Interviewer: The target is a methyltransferase from a Gammaproteobacteria bacterium: MDSIFKSSMVALKPGGIFGVVEHRANPGTDLEAMKSSGYVTEAHAIEVALKNGFELVAKSEINANSKDTKDHPKGVWTLPPRLRLDDVDREKYESIGESDRMTLLFRKPL

The starting binder is a nanobody, numbered sequentially rather than by an antibody scheme: QVQLVETGGGLVQPGGSLRLSCTASGFTFSKNNMTWYRQAPGKQRELVAVILSDDGRTNYTDSVRGRFTISRDNTKNMVYLQMNSLKPEDTAVYYCNVSYSGSWGQGTQVTVSS

Modelled complex:
Amino acid sequence: MDSIFKSSMVALKPGGIFGVVEHRANPGTDLEAMKSSGYVTEAHAIEVALKNGFELVAKSEINANSKDTKDHPKGVWTLPPRLRLDDVDREKYESIGESDRMTLLFRKPL
Amino acid sequence: QVQLVETGGGLVQPGGSLRLSCTASGFTFSKNNMTWYRQAPGKQRELVAVILSDDGRTNYTDSVRGRFTISRDNTKNMVYLQMNSLKPEDTAVYYCNVSYSGSWGQGTQVTVSS
Repeated sequence: MDSIFKSSMVALKPGGIFGVVEHRANPGTDLEAMKSSGYVTEAHAIEVALKNGFELVAKSEINANSKDTKDHPKGVWTLPPRLRLDDVDREKYESIGESDRMTLLFRKPL
Repeated sequence: QVQLVETGGGLVQPGGSLRLSCTASGFTFSKNNMTWYRQAPGKQRELVAVILSDDGRTNYTDSVRGRFTISRDNTKNMVYLQMNSLKPEDTAVYYCNVSYSGSWGQGTQVTVSS
């Protein structure tokens, strides 16, 4: 995540826009759990963006999924399309669908 | 062990102000970013504001930008949320946390009602 924000800061003109869609962890998920699960908290995404000089402009719930409990045995990859548990509880994970995702819009300052 | 104690909530009329305080312990406060969250009845806990430990930069969710101000005092291990121009939709239990902690305080209730 940090390297994407660094590269975007170099590439964008002042006032340039950068969108992020990412698997959303429950608030309070620690860094180690984020790394192992593939979910990222909104707080962490915003913190990384701020450290790289971006500002948050907008949020959208267009990629939200309230069915995602974010507590799956193989992290986010338990869910479709990966289905990392193969046939184990497949109907359960297919009924949840794809992960709950944050959708954030950032801007490089003027 | 992370411990968080939120205070300063209350009942206030629309357009009013409140200042929330959070006392934090169990981690090196001055080296960690701090976040305010809120949870309205029947909704998920949502991020309100972030303040960085490095240089004190802040960010806010859209619905509170320009009305709320997050600040910190590293000598007292405290984080604050100044809430101005309060609206009924700001009604929630407010929590502070360090972004990596799964431990939560009791929160402080803010109710904005005429």

Where is the site?

Designer: It spans target helix residues L31, M34, A43, H44, I46, E47, L50 and K51, strand residues G53, F54 and L56, and a loop from P27 to D30. Every structure and outcome here is a computational prediction, not a measurement. The starting nanobody has no reliable pose.

Interviewer: Trial 1 is N33→D, in the binder's CDR1. What happens?

Designer: Without a pose, N33 has no known partners. The modelled interface is essentially unchanged, and the variant cannot be placed with confidence either. The starting design remains the running best.

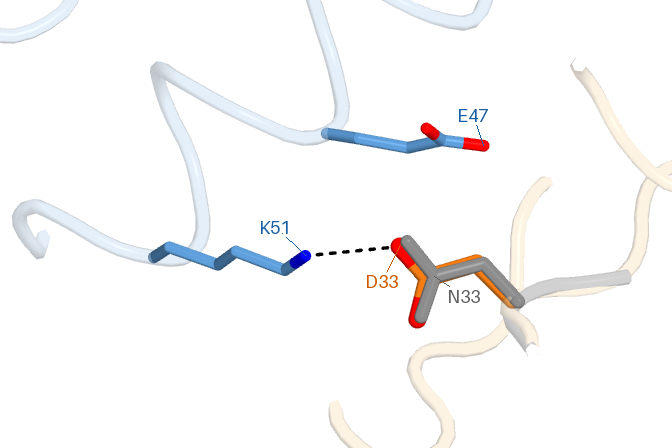
N33→D near target E47 and K51, with the old side chain gray, the new one orange and target residues blue. Each close-up shows one of several predicted models, with close polar atoms joined by dashes; the text follows the consensus of the predictions, so the two can differ.

Interviewer: What about Y100→K, in CDR3, for trial 2?

Designer: Y100 likewise has no contacts to assign. The modelled interface improves, and this becomes the running best. A pose emerges in which K100 rests against target L31. Lysine's flexible hydrocarbon stem may fit where a rigid ring does not.

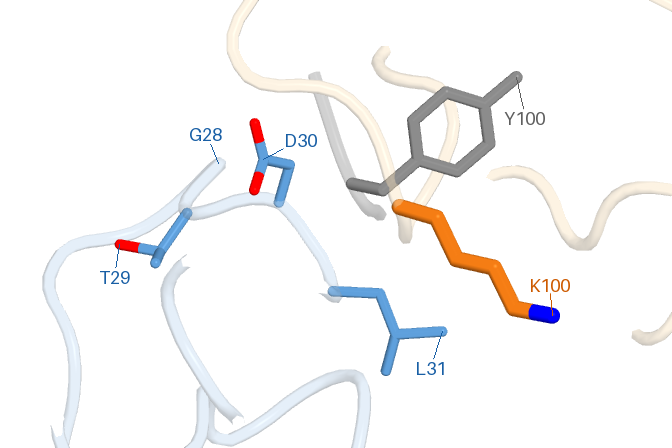
Y100→K beside target G28, T29, D30 and L31.

Interviewer: Trial 3 combines L52→I, D54→E and N59→L in CDR2 with S101→G in CDR3.

Designer: Binder L52 packs against target E47 and L50, and binder N59 against target I46, L50 and L56. D54 only grazes target K51, as S101 does target G28 and D30. The modelled interface deteriorates sharply, so none is kept. No dependable pose remains. Reshaping the side chains around target L50 is a plausible cause, though no mutation is isolated.

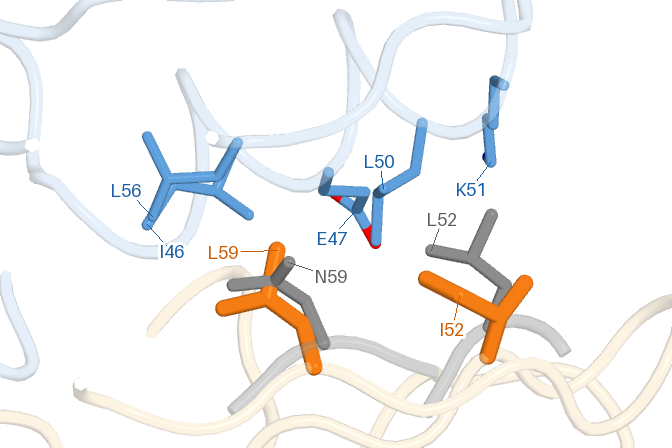
N59→L and L52→I with target I46, E47, L50, K51 and L56.

Interviewer: And trial 4, with F29→V in CDR1 and S101→P?

Designer: F29 has no consistent target contact, and S101 brushes target G28 and D30. The result is a large deterioration of the modelled interface, and both are dropped. The pose becomes uncertain, which such light contacts do not explain. Proline may constrain CDR3, or F29 may support CDR1 from within.

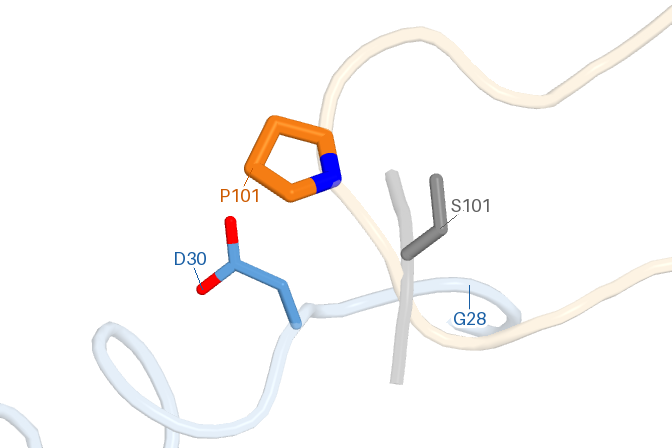
S101→P near target G28 and D30, with the variant laid onto the earlier pose.

Interviewer: Trial 5 pairs T35→A, in CDR1, with D54→P.

Designer: T35 lightly touches target A43 and E47, and D54 just reaches target K51. The modelled interface deteriorates and the running best stands. Again the binder cannot be placed reliably. Little direct contact is at stake, so altered loop shape is one possibility.

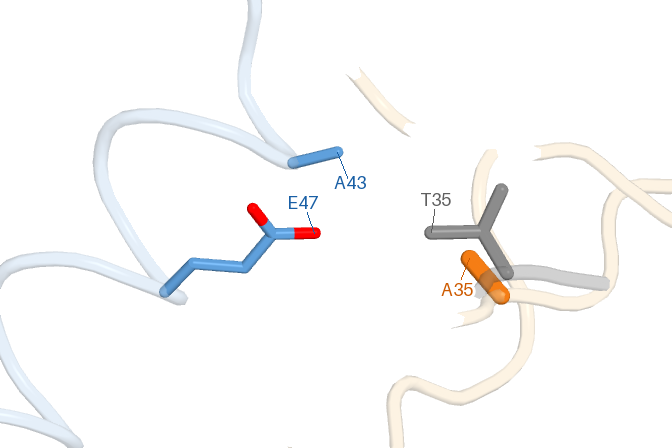
T35→A beside target A43 and E47.

Interviewer: How do G56→S in CDR2 and S99→I in CDR3 fare in trial 6?

Designer: G56 has no steady partner, while S99 hydrogen-bonds to target E47. Together they improve the modelled interface, and both carry forward. S56 still makes no lasting contact, but I99 packs against target A43, H44 and E47. Binder K100 gains a backbone-to-backbone hydrogen bond with target L31 and packing against target M34 and H44, while binder V50 loses its contact with target E47. A branched hydrophobic side chain may seat CDR3 better against the helix, although S56 could contribute.

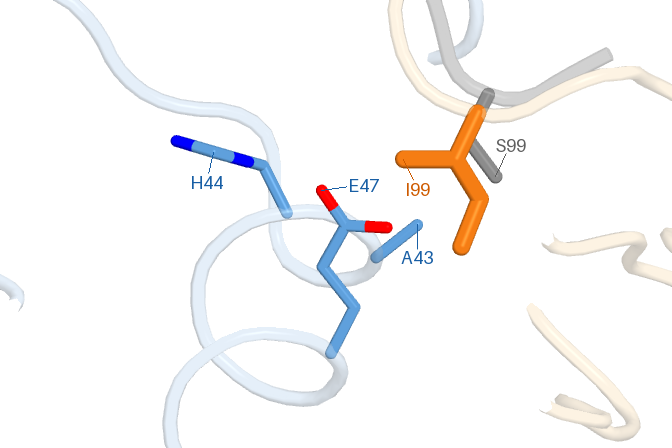
S99→I against target A43, H44 and E47.

Interviewer: Trial 7 is R57→Y, in CDR2.

Designer: R57 hydrogen-bonds to the backbone of target L50. With tyrosine, the modelled interface deteriorates severely, so arginine stays. There is no confident placement left. Arginine's long reach and hydrogen-bond donors probably suit that backbone in a way a stiff ring cannot match.

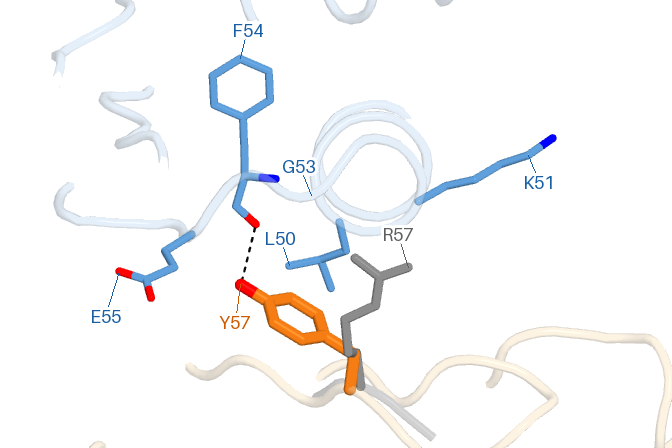
R57→Y near target L50, K51, G53, F54 and E55.

Interviewer: What comes of I99→K and G102→N, both in CDR3, in trial 8?

Designer: I99 lies against target A43, H44 and E47, and G102 skims target G28 and D30. The modelled interface deteriorates, and neither is retained. K99 forms a salt bridge with target E47, hydrogen-bonds to target H44 and packs against that residue and target M34. N102 only grazes the target loop. Binder V50 and R57 pick up packing with target E47 and K51 respectively. However, binder K100 loses its backbone bond to target L31 and its packing with target L31 and M34. The new salt bridge apparently does not make up for dislodging that anchor.

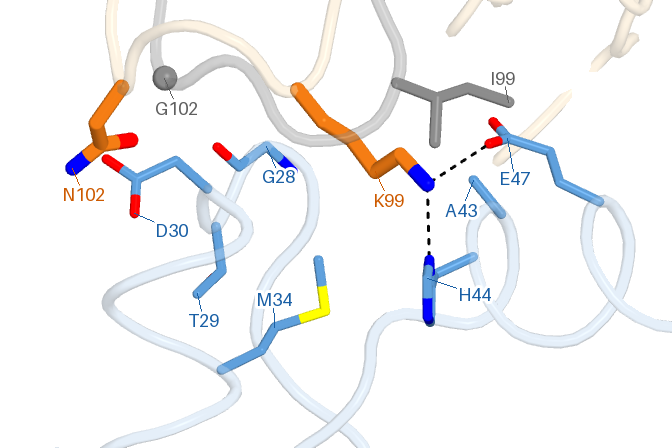
I99→K and G102→N with target G28 to D30, M34, A43, H44 and E47.

Interviewer: Trial 9 brings N33→D, S53→G in CDR2, I99→S and K100→Y.

Designer: N33 now hydrogen-bonds to target E47, S53 has no steady contact, and I99 sits against the target helix. K100 has its backbone bond to target L31, packing with target L31, M34 and H44, and a salt bridge to target E47. The modelled interface deteriorates greatly, and the set is discarded. The pose is lost, most likely because positions 99 and 100 both revert to their starting residues.

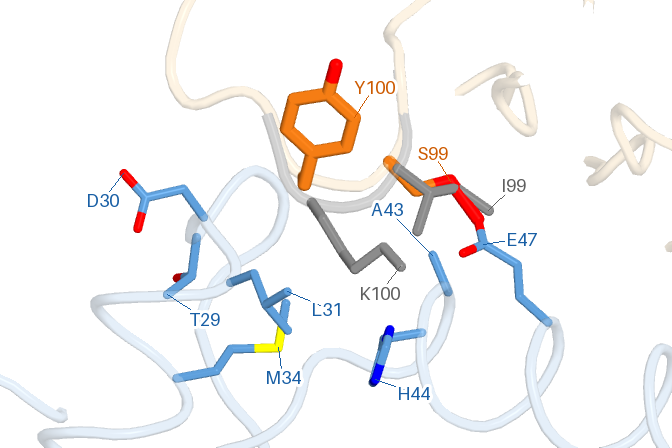
K100→Y and I99→S with target T29 to L31, M34, A43, H44 and E47.

Interviewer: Trial 10 tries N97→D and I99→L, within CDR3.

Designer: N97 barely reaches target G28, while I99 packs against target A43, H44 and E47. A steep deterioration of the modelled interface follows, leaving the running best as it is. No trustworthy pose survives. Leucine branches differently from isoleucine and may fit poorly, or the new charge at 97 may be costly. The trial cannot separate them.

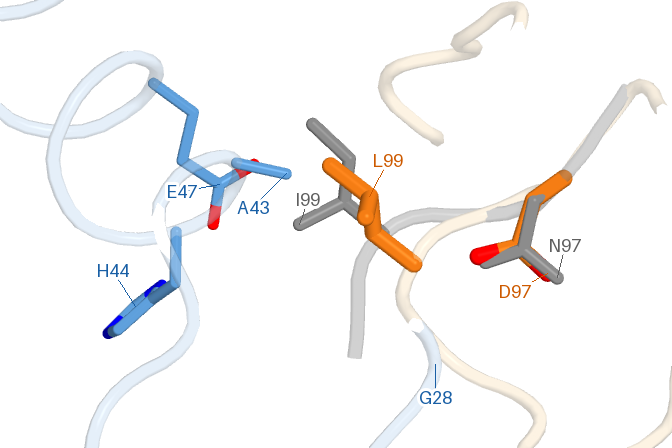
I99→L and N97→D near target G28, A43, H44 and E47, with the variant laid onto the earlier pose.

Interviewer: Trial 11 makes N33→D alone, on the running best.

Designer: N33 starts with its hydrogen bond to target E47. This time the modelled interface improves, and D33 is kept. It forms a salt bridge with target K51 and packs against target E47 despite their shared negative charge. Binder K100 also comes near the like-charged target K51. The salt bridge seems to outweigh these repulsions. The same mutation makes no difference in trial 1, perhaps because it needs CDR3 to establish the pose first.

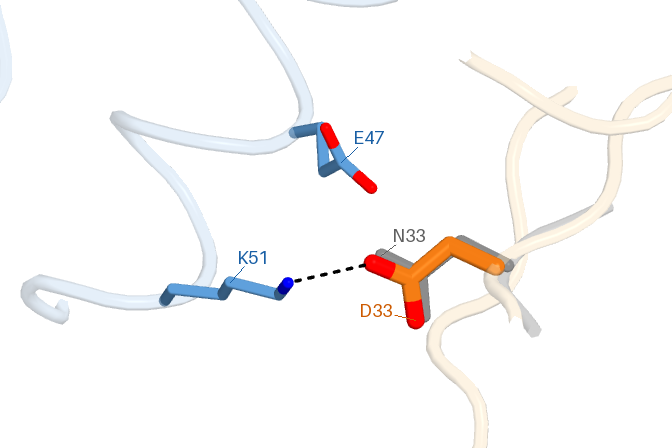
N33→D beside target E47 and K51.

Interviewer: In trial 12, the mutations are D33→Y, L52→M, R57→V and S101→Y.

Designer: D33 bridges to target K51, L52 packs against target E47, L50 and K51, and R57 bonds to the backbone of target L50 and leans on target K51. S101 grazes the target loop. The modelled interface deteriorates heavily, and all are rejected. The binder adopts a different pose: Y33 meets target L50, M52 meets target L50 and E55, V57 brushes target L56 and V57, and Y101 has no stable partner. Removing the salt bridge and the backbone bond together may be what lets it shift.

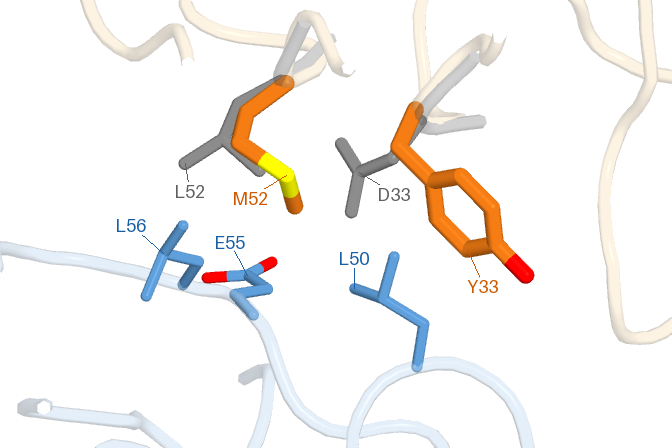
L52→M and D33→Y near target L50, E55 and L56, with the old binder laid onto the new pose.

Interviewer: What does S101→H do in trial 13?

Designer: S101 has only glancing contact with target G28 and D30. The modelled interface holds about level, so serine stays. H101 touches the same residues just as lightly, suggesting room for a larger side chain but little to gain from histidine.

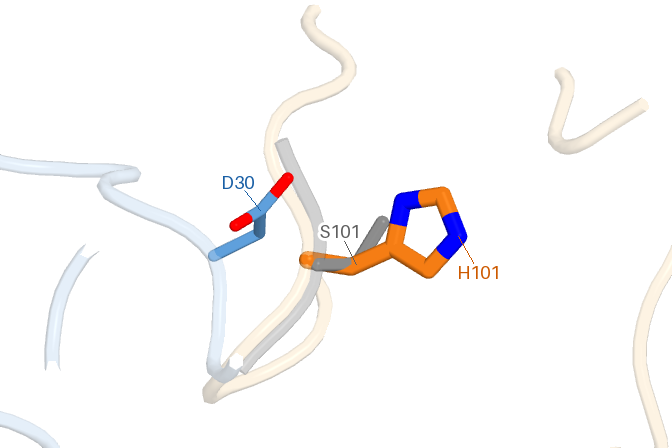
S101→H near target D30.

Interviewer: Trial 14 takes N32→R in CDR1, S53→G and D55→N in CDR2, and S101→H.

Designer: N32, S53 and D55 have no steady target contacts, and S101 has its light touch on the target loop. The modelled interface improves, making this the running best with all four mutations. R32, G53 and N55 make no steady contacts either, and H101 still only grazes, but binder R57 now packs against target G53. The contacts explain little. Loop shape or a more positive overall charge may matter, and since histidine alone changes little, the other mutations probably play a part.

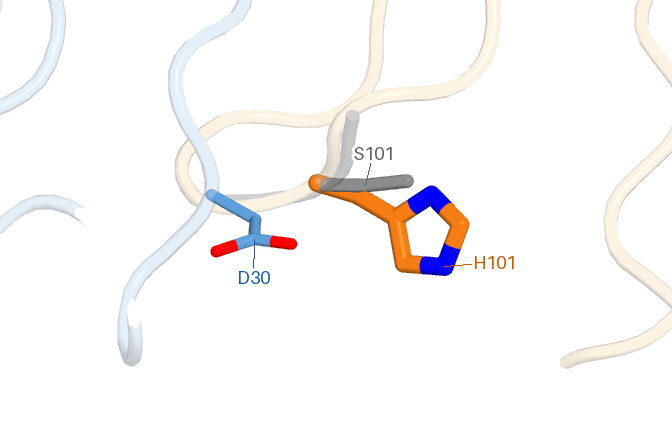
S101→H beside target D30.

Interviewer: Trial 15 couples R57→Q with G102→N.

Designer: R57 bonds to the backbone of target L50 and rests on target G53, while G102 skims target G28 and D30. The modelled interface deteriorates markedly, and neither carries forward. The pose is no longer reliable. Glutamine can donate hydrogen bonds but is shorter and uncharged, so it may not replace arginine. N102, also present in trial 8, could share the blame.

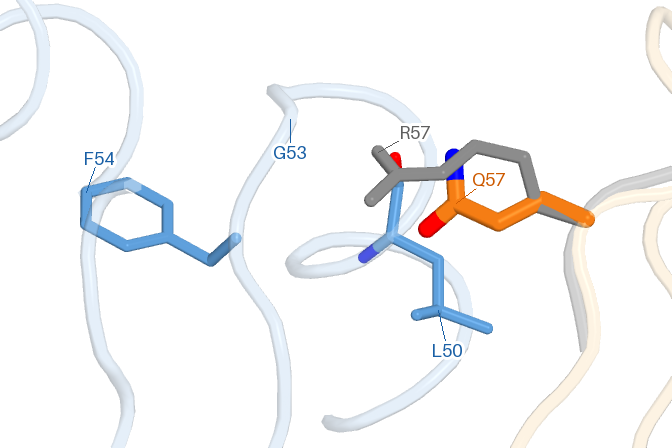
R57→Q near target L50, G53 and F54, with the variant laid onto the earlier pose.

Interviewer: And L52→Y with R57→W, in trial 16?

Designer: L52 packs against target L50 and K51, and R57 holds the backbone of target L50 beside target G53. Here the modelled interface deteriorates drastically, so both are set aside. The binder has no settled placement. Bulky rings may crowd the end of the helix, besides removing arginine's hydrogen bond.

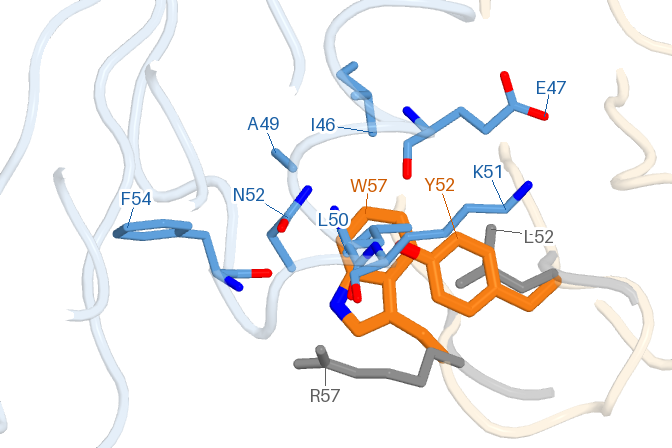
R57→W and L52→Y near target I46, E47, A49 to N52 and F54, with the variant laid onto the earlier pose.

Interviewer: Trial 17 has D33→G, L52→F, R57→K and N59→Y.

Designer: D33 pairs with target K51, L52 and R57 hold the contacts just described, and N59 packs against target I46, L50 and L56. The modelled interface deteriorates by a wide margin, and the running best is unchanged. G33 barely meets target E47, and K57 only brushes target L50. F52 packs against target E47 and L50, while Y59 keeps target I46 and L56 but loses target L50. Binder K100 is no longer near target K51 and loses its salt bridge with target E47. The remaining packing apparently cannot compensate for the lost polar contacts, though no single mutation can be blamed.

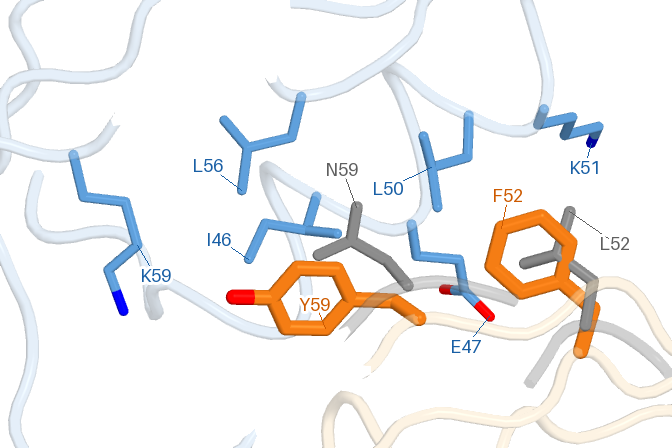
N59→Y and L52→F with target I46, E47, L50, K51, L56 and K59.

Interviewer: Which design is best overall?

Designer: The one from trial 14: QVQLVETGGGLVQPGGSLRLSCTASGFTFSKRDMTWYRQAPGKQRELVAVILGDNSRTNYTDSVRGRFTISRDNTKNMVYLQMNSLKPEDTAVYYCNVIKHGSWGQGTQVTVSS

It carries N32→R, N33→D, S53→G, D55→N, G56→S, S99→I, Y100→K and S101→H. Its modelled interface is confident and greatly improved over the start.

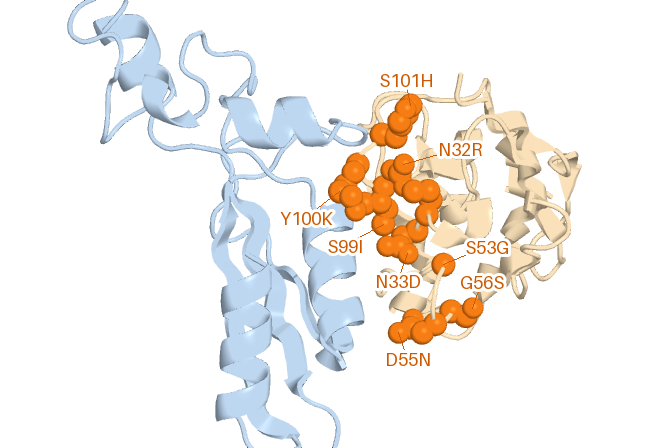
The final complex, with the target pale blue, the binder pale orange and side chains that differ from the start as orange spheres.

Interviewer: What does this target want from a binder?

Designer: The predictions favor a CDR3 anchor, with branched, hydrophobic I99 against target A43, H44 and E47. Beside it, long, positive K100 packs against target L31, M34 and H44, bonds backbone to backbone with target L31, and pairs with target E47. Once that anchor is present, they favor acidic D33 opposite target K51.

In CDR2, they favor R57 reaching the backbone of target L50, with modestly sized V50, L52 and N59 packed around that same leucine. The binder's framework completes the interface: Y37, R45 and W104 meet target P27, and L47 meets target A43.

The predictions disfavor tyrosine at binder position 57 or 100, and every combination that replaces L52, R57 or I99 fares worse. Proline in the loops is also suspect, though never tried alone. Above all, they weigh against gaining a new contact at the expense of K100's hold on target L31.